Side-chain substitutions in a minibinder against an archaeal 2Fe-2S ferredoxin-type protein

The target is an archaeal protein containing a 2Fe-2S ferredoxin-type domain, and the sequence used here may cover only that domain.

Target sequence: MTHKIEIIDRDAEVEAEEGQTVLNALLEGGVEWMHACGGFCNCTTCRVKVEEGMDNLSDMQEDEKNTIRRFKGEEKLEGPFRLSCQTTVHGDIKISEPQWY

The site consists mostly of target loop residues between Glu32 and Thr45, together with Arg47 on a strand and the helical residues Arg70, Phe71 and Lys72.

The starting binder has 80 residues: SKKLFIKRLYRKLKAAGLDAEFYKKVNNALGMPRSEKHYKFMAKKMSDPDAEEWITMLLDKAEENPEAKKIIEEFIKELQ

Predicted starting complex, target first:
Amino acid sequence: MTHKIEIIDRDAEVEAEEGQTVLNALLEGGVEWMHACGGFCNCTTCRVKVEEGMDNLSDMQEDEKNTIRRFKGEEKLEGPFRLSCQTTVHGDIKISEPQWY
Amino acid sequence: SKKLFIKRLYRKLKAAGLDAEFYKKVNNALGMPRSEKHYKFMAKKMSDPDAEEWITMLLDKAEENPEAKKIIEEFIKELQ
Repeated sequence: MTHKIEIIDRDAEVEAEEGQTVLNALLEGGVEWMHACGGFCNCTTCRVKVEEGMDNLSDMQEDEKNTIRRFKGEEKLEGPFRLSCQTTVHGDIKISEPQWY
Repeated sequence: SKKLFIKRLYRKLKAAGLDAEFYKKVNNALGMPRSEKHYKFMAKKMSDPDAEEWITMLLDKAEENPEAKKIIEEFIKELQ
């Protein structure tokens, strides 16, 4: 079963398999996305802004929360941002590249 | 302070040229290899705040791993 990831600000889309990470789906679909720490949840460079479909993504785990909290602050946990390497896809979503988050 | 140290280190790295070969050398030494395409992407697109975040992560790995610490310290000395 595949889902659609629409990248609104790049006018592009990729397919994601059920439970595939957002980052892996982007890279396999030929969309370059920053992941300076290699997707090991050690930095926030793989962040995405979720425009639609947050309920179609896995729940944020403690490691993801800790990394966001450390580098971006506690308040960013309530925003529309996810680390694409820690987030699995379970339905269609729309994302964009976040502005300085 | 650690924050001031990171900013000073970033300034030295930027002056020496944060290019794809530098990102490759450091990430390989830490056991975090990426593709050549991604190193070029990092060199071209990584913002100042994201680069400082990457350096912070490098220093954390050095504190957790004595072998990684030696590698990172040797890289820092080579830049001076």

All structures and effects on binding described here are computed predictions, not laboratory measurements. Each mutant is made from the incumbent, the best design so far, and replaces it only if predicted to be better. Target residues are labelled as such, and all others belong to the binder.

1. With p.Asp50Thr, in helix 4, predicted binding is reduced. Asp50 rests against target Thr45 and forms a salt bridge with target Arg47, whereas the mutant cannot be placed reliably on the target. Threonine is neutral, so the missing charge pair is a likely cause.

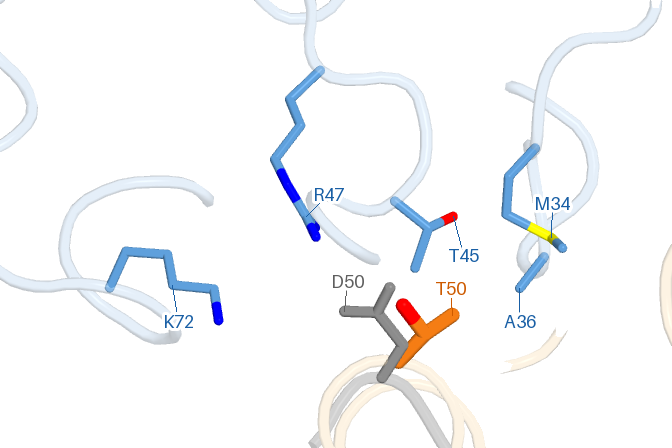
The p.Asp50Thr substitution, with the old side chain in gray, the new one in orange and target residues, including Thr45 and Arg47, in blue. In every panel, a dashed line is a polar contact in that particular model; the text goes by what most predictions agree on, which may be fewer bonds.

2. At the same position, p.Asp50Ser makes the design less likely to bind, by the model. Again no dependable pose emerges. Serine lacks threonine's branching yet also falls short, which points to the lost carboxylate as the shared problem.

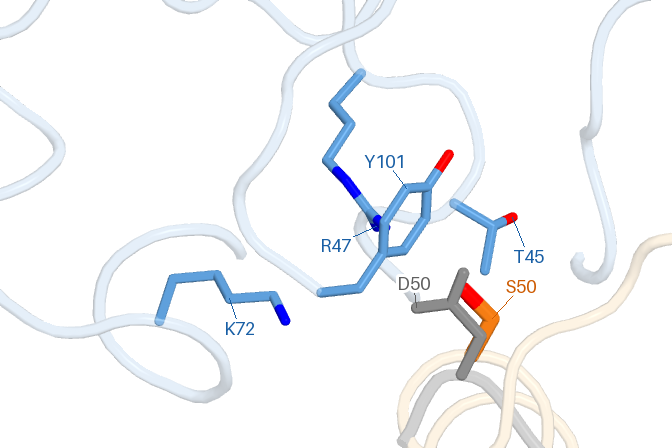
The p.Asp50Ser substitution with target Thr45, Arg47, Lys72 and Tyr101.

3. Combining p.Ser47Phe, in a loop, with p.Glu53Thr, in helix 4, is predicted to destabilize the complex. Ser47 has no steady contact, but Glu53 lies against target Cys43, Thr44 and Phe71 and hydrogen bonds to that threonine's backbone and side chain. The mutant's placement is uncertain. Losing the glutamate is the more obvious explanation, although the two substitutions are not separated.

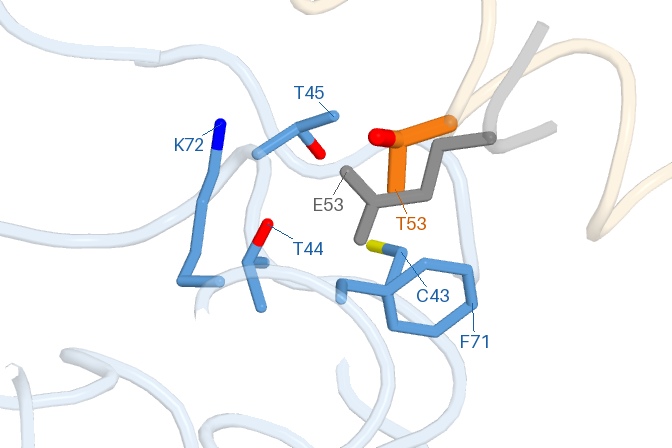
The p.Glu53Thr substitution with target Cys43, Thr44 and Phe71.

4. The loop substitution p.Arg34Gln improves predicted binding and is carried forward. Arg34 touches target Gly38 and hydrogen bonds to its backbone. Glutamine still touches that glycine, but bonds to the backbone of target His35 and Ala36 and to the histidine side chain, against which it also packs. Its amide both donates and accepts hydrogen bonds, which may suit this loop better. Met46 also gains contact with target Ala36.

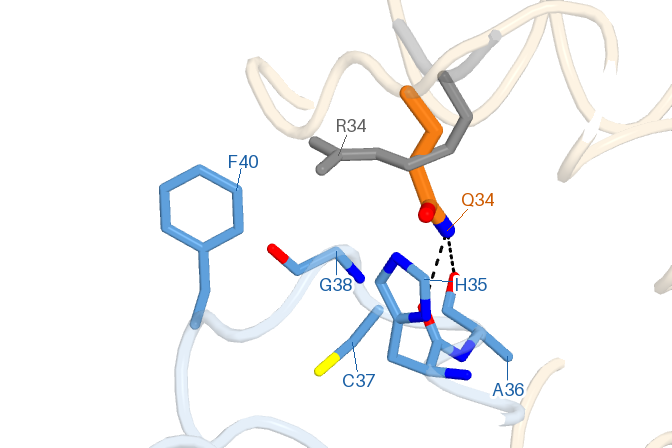
The p.Arg34Gln substitution with target His35, Ala36 and Gly38.

5. Together, p.Asn27Met in helix 2 and p.Thr56Met in helix 4 sharply reduce predicted binding. In the incumbent, Asn27 hydrogen bonds to the backbone of target Ala36 and Thr56 leans on target Phe71. The model finds no convincing arrangement for the mutant. Methionine cannot replace the amide's hydrogen bond, but added bulk at either position could also be responsible.

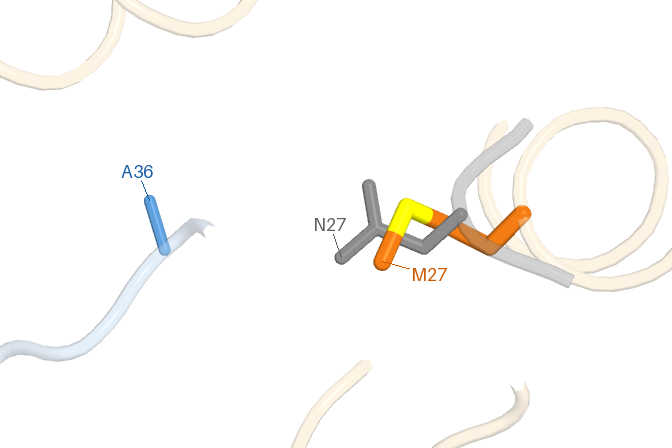
The p.Asn27Met substitution with target Ala36.

6. Introducing p.Phe41Tyr in helix 3 and p.Met57Tyr in helix 4 leaves predicted binding about the same. Tyr41 keeps the packing against target Glu32 and Met34, adds target Trp33 and hydrogen bonds to target Arg10. Tyr57, like methionine, covers target Cys37 and Asn42. Losses elsewhere, including hydrogen bonds from Asn27 and Gln34 to the target backbone, may offset the gains.

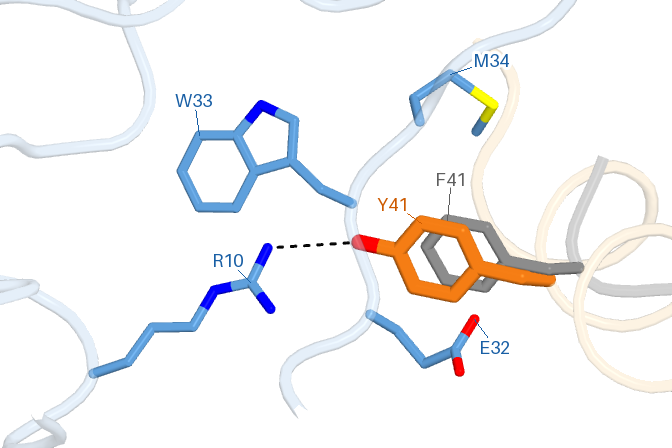
The p.Phe41Tyr substitution with target Arg10, Glu32, Trp33 and Met34.

7. The p.Glu53Ser mutant is far less likely to bind, by the model, and has no well-defined pose. Serine is probably too short to reproduce glutamate's hydrogen bonds to target Thr44 or its packing against target Phe71. Made alone, this substitution shows that the prediction depends on Glu53 itself.

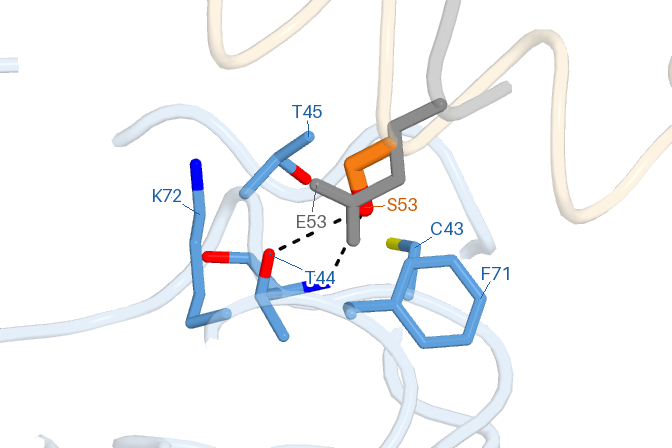
The p.Glu53Ser substitution with target Cys43, Thr44 and Phe71.

8. In helix 3, p.Lys37Val with p.Phe41Thr leaves predicted binding essentially unchanged. Lys37 only grazes target Glu32, and valine makes no lasting contact. Threonine keeps little of the ring's packing against target Glu32 and Met34. A new salt bridge from Lys45 to target Glu32 may compensate, or this patch may contribute little.

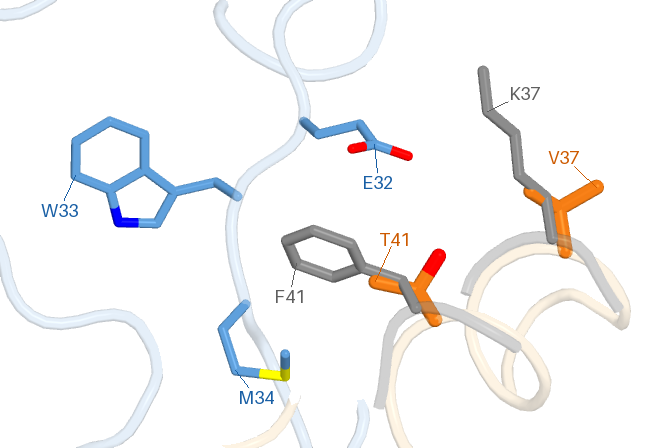
The p.Lys37Val and p.Phe41Thr substitutions with target Glu32, Trp33 and Met34.

9. Lengthening an acid in helix 4 through p.Asp60Glu makes no appreciable difference to predicted binding. Both side chains form a salt bridge with target Arg70, suggesting that either length serves. New links from Glu53 to target Lys72 and from Lys61 to target Asn42 bring no evident benefit.

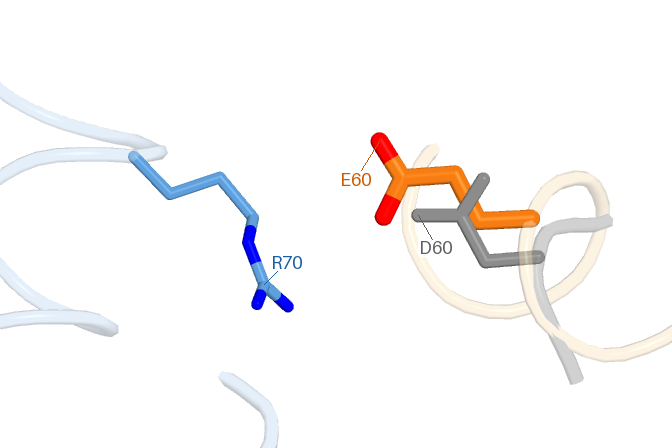
The p.Asp60Glu substitution with target Arg70.

10. One helical turn away, p.Thr56Asp is predicted to stabilize the complex, and this mutant becomes the incumbent. Aspartate retains the contact with target Phe71 and joins Asp60 in pairing with target Arg70. Meanwhile, Glu53 loses its packing against target Cys43 and gains a salt bridge to target Lys72. Extra negative charge seems to suit this basic part of the target.

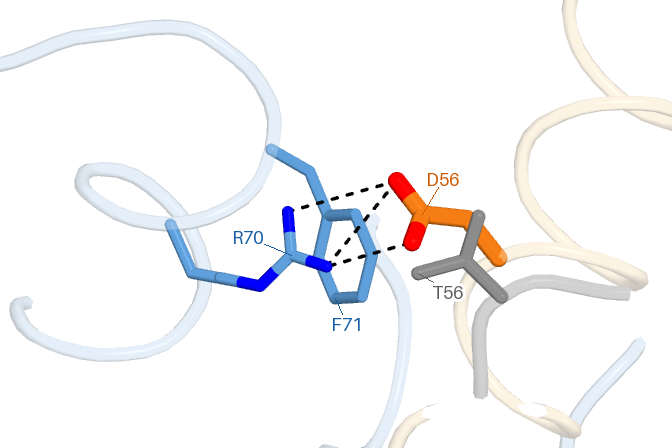
The p.Thr56Asp substitution with target Arg70 and Phe71.

11. After the loop substitution p.Met46Leu, predicted binding stays level. Either residue sits against target Met34 and Ala36, so a hydrophobic side chain of similar size appears sufficient. A salt bridge from Lys37 to target Glu32 disappears without apparent cost.

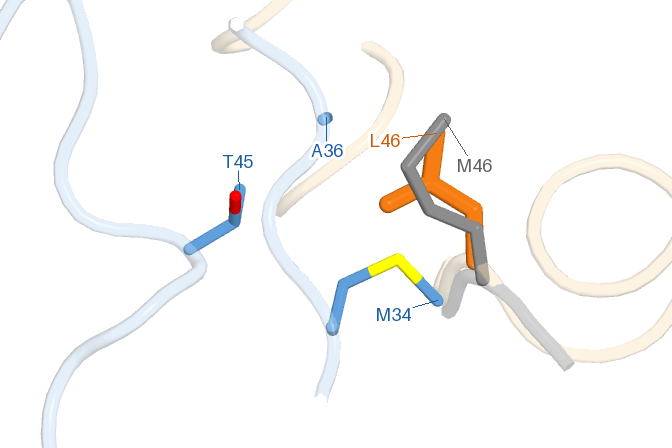
The p.Met46Leu substitution with target Met34, Ala36 and Thr45.

12. Pairing p.Ser47Pro in the loop with p.Pro49Ala early in helix 4 improves predicted binding, and both are kept. Position 47 has no steady contact before or after, while Ala49 only brushes target Tyr101, against which Pro49 packs. The contacts do not explain the gain. Moving the proline might favor a useful backbone shape, but neither substitution can be credited alone.

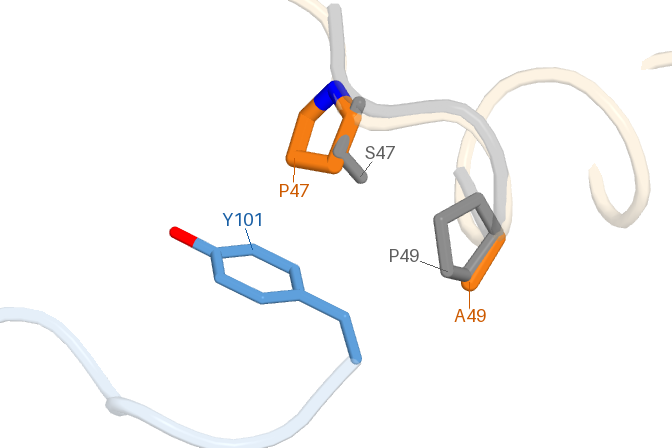
The p.Ser47Pro and p.Pro49Ala substitutions with target Tyr101.

13. The mutant carrying p.Phe41Met and p.Asp56Glu is less likely to bind, by the model. Met41 preserves the ring's contacts and adds target Trp33, and Glu56 still engages target Arg70 and Phe71. His38 loses a hydrogen bond to target Glu32, but Lys45 gains a salt bridge there. These exchanges offer no clear cause and single out neither substitution.

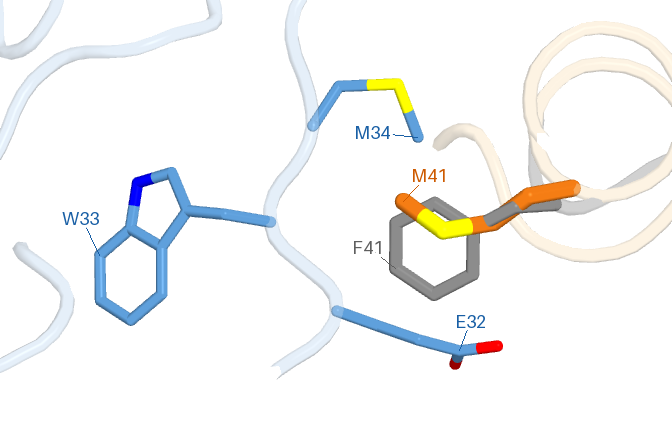
The p.Phe41Met substitution with target Glu32, Trp33 and Met34.

14. The charge reversal p.Glu53Arg is predicted to destabilize the complex severely. Glu53 hydrogen bonds to target Thr44 and pairs with target Lys72, while the mutant yields no trustworthy pose. Arginine cannot accept hydrogen bonds as a carboxylate does, and the nearby lysine probably repels it.

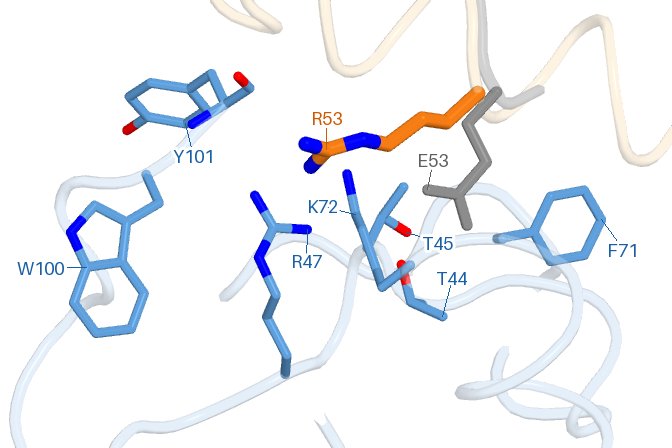
The p.Glu53Arg mutant laid onto the incumbent's pose, with target Thr44, Arg47, Phe71 and Lys72.

15. In helix 1, p.Lys2Arg makes binding more likely, by the model, and is carried forward. Both residues put a positive charge near target Arg70, which would ordinarily be unfavorable. No new contact accounts for the improvement.

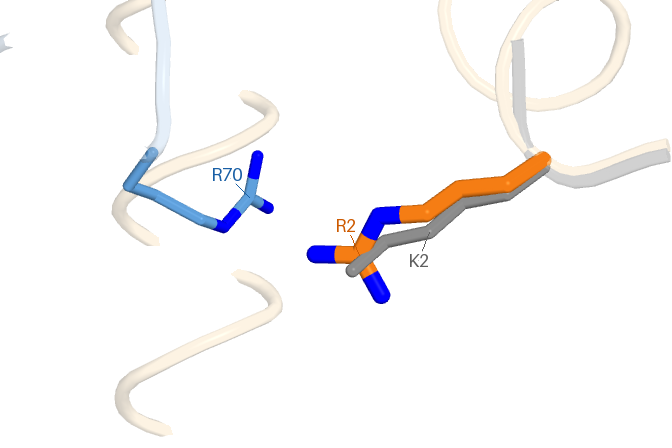
The p.Lys2Arg substitution with target Arg70.

16. With p.Met57Leu, predicted binding is greatly reduced. Leucine keeps the contact with target Asn42 but loses target Cys37, and Met32 comes away from target Asn42. Tyrosine reaches both residues and is tolerated in mutant 6, alongside another substitution, so reach may matter more here than hydrophobicity alone.

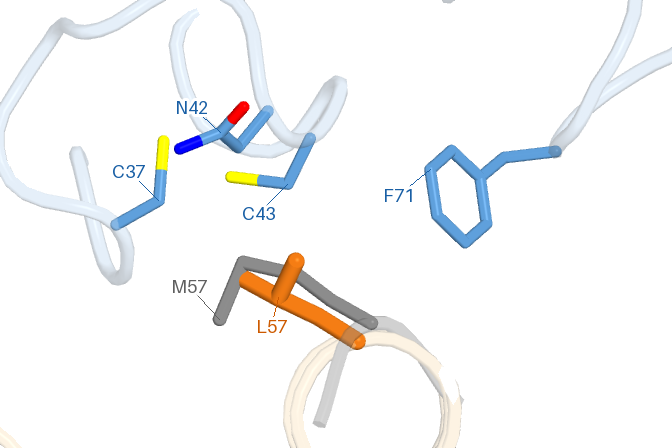
The p.Met57Leu substitution with target Cys37 and Asn42.

17. The helix 3 substitution p.Met42Ser reduces predicted binding. Methionine packs against target Ala36, whereas serine only skims target Met34 and His35. Lys37 and His38 also lose their polar links to target Glu32. The small hydroxyl side chain probably leaves a nonpolar space underfilled.

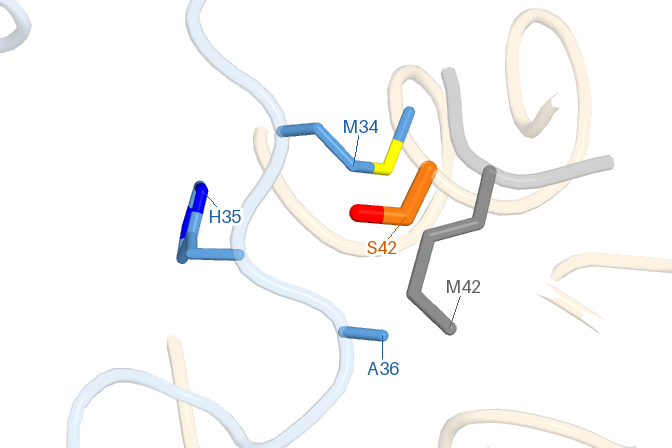
The p.Met42Ser substitution with target Met34, His35 and Ala36.

18. Making p.Asp19Ala in a loop along with p.Trp54Val in helix 4 is predicted to destabilize the complex greatly. Position 19 has no steady contact in either form. Val54, like tryptophan, touches target Ala36, but Met32 loses target Cys37 and Asn42, and Pro33 loses target Phe40, despite gains elsewhere. The large indole may support this binder loop, although an effect of p.Asp19Ala cannot be excluded.

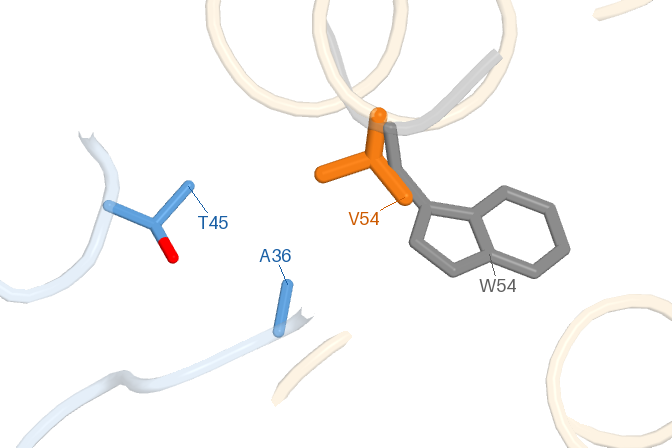
The p.Trp54Val substitution with target Ala36 and Thr45.

19. For p.Asp60Ser, the model judges binding less likely. The salt bridge to target Arg70 gives way to a hydrogen bond from a neutral side chain. Since glutamate is tolerated here, negative charge appears to be the useful property.

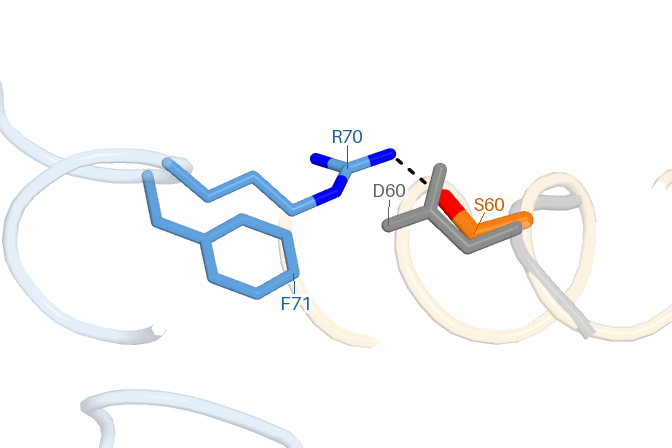
The p.Asp60Ser substitution with target Arg70 and Phe71.

The best design overall is mutant 15, which carries p.Lys2Arg, p.Arg34Gln, p.Ser47Pro, p.Pro49Ala and p.Thr56Asp. Its predicted binding is greatly improved over the start, and its interface is modelled with confidence.

Final sequence: SRKLFIKRLYRKLKAAGLDAEFYKKVNNALGMPQSEKHYKFMAKKMPDADAEEWIDMLLDKAEENPEAKKIIEEFIKELQ

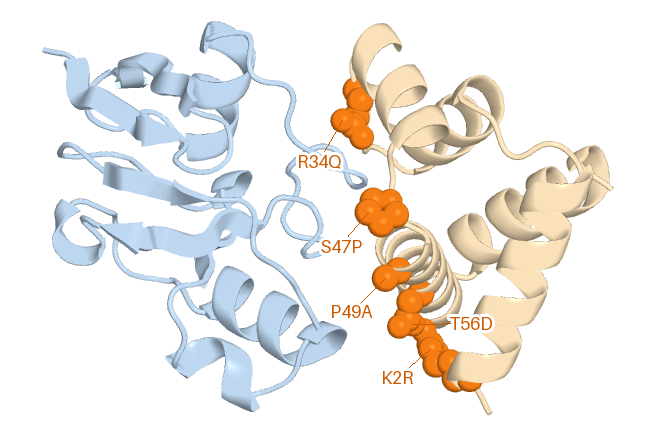
The whole final complex, with the target in pale blue, the binder in pale orange and side chains that differ from the start as orange spheres.

The predictions favor an acidic face on helix 4. Asp50 meets target Arg47, Glu53 engages target Thr44 and Lys72, and Asp56 shares target Arg70 with either aspartate or glutamate at position 60. Along the target loop, they favor hydrogen bonding to the backbone of target His35 and Ala36, supplied by Gln34 alongside Asn27 and His38. They also favor substantial nonpolar side chains, with Met42 and probably Trp54 against target Ala36, methionine or leucine at position 46, and a residue at position 57 long enough to reach target Cys37.

Positions 37 and 41 appear more forgiving, though they are varied only in double mutants. Arg2 and the Pro47–Ala49 pair are favored for reasons the contacts do not reveal. By the model, the changes to avoid are removing the negative charge at positions 50, 53 or 60, reversing it at 53, and shortening the side chains at 42, 57 and probably 54.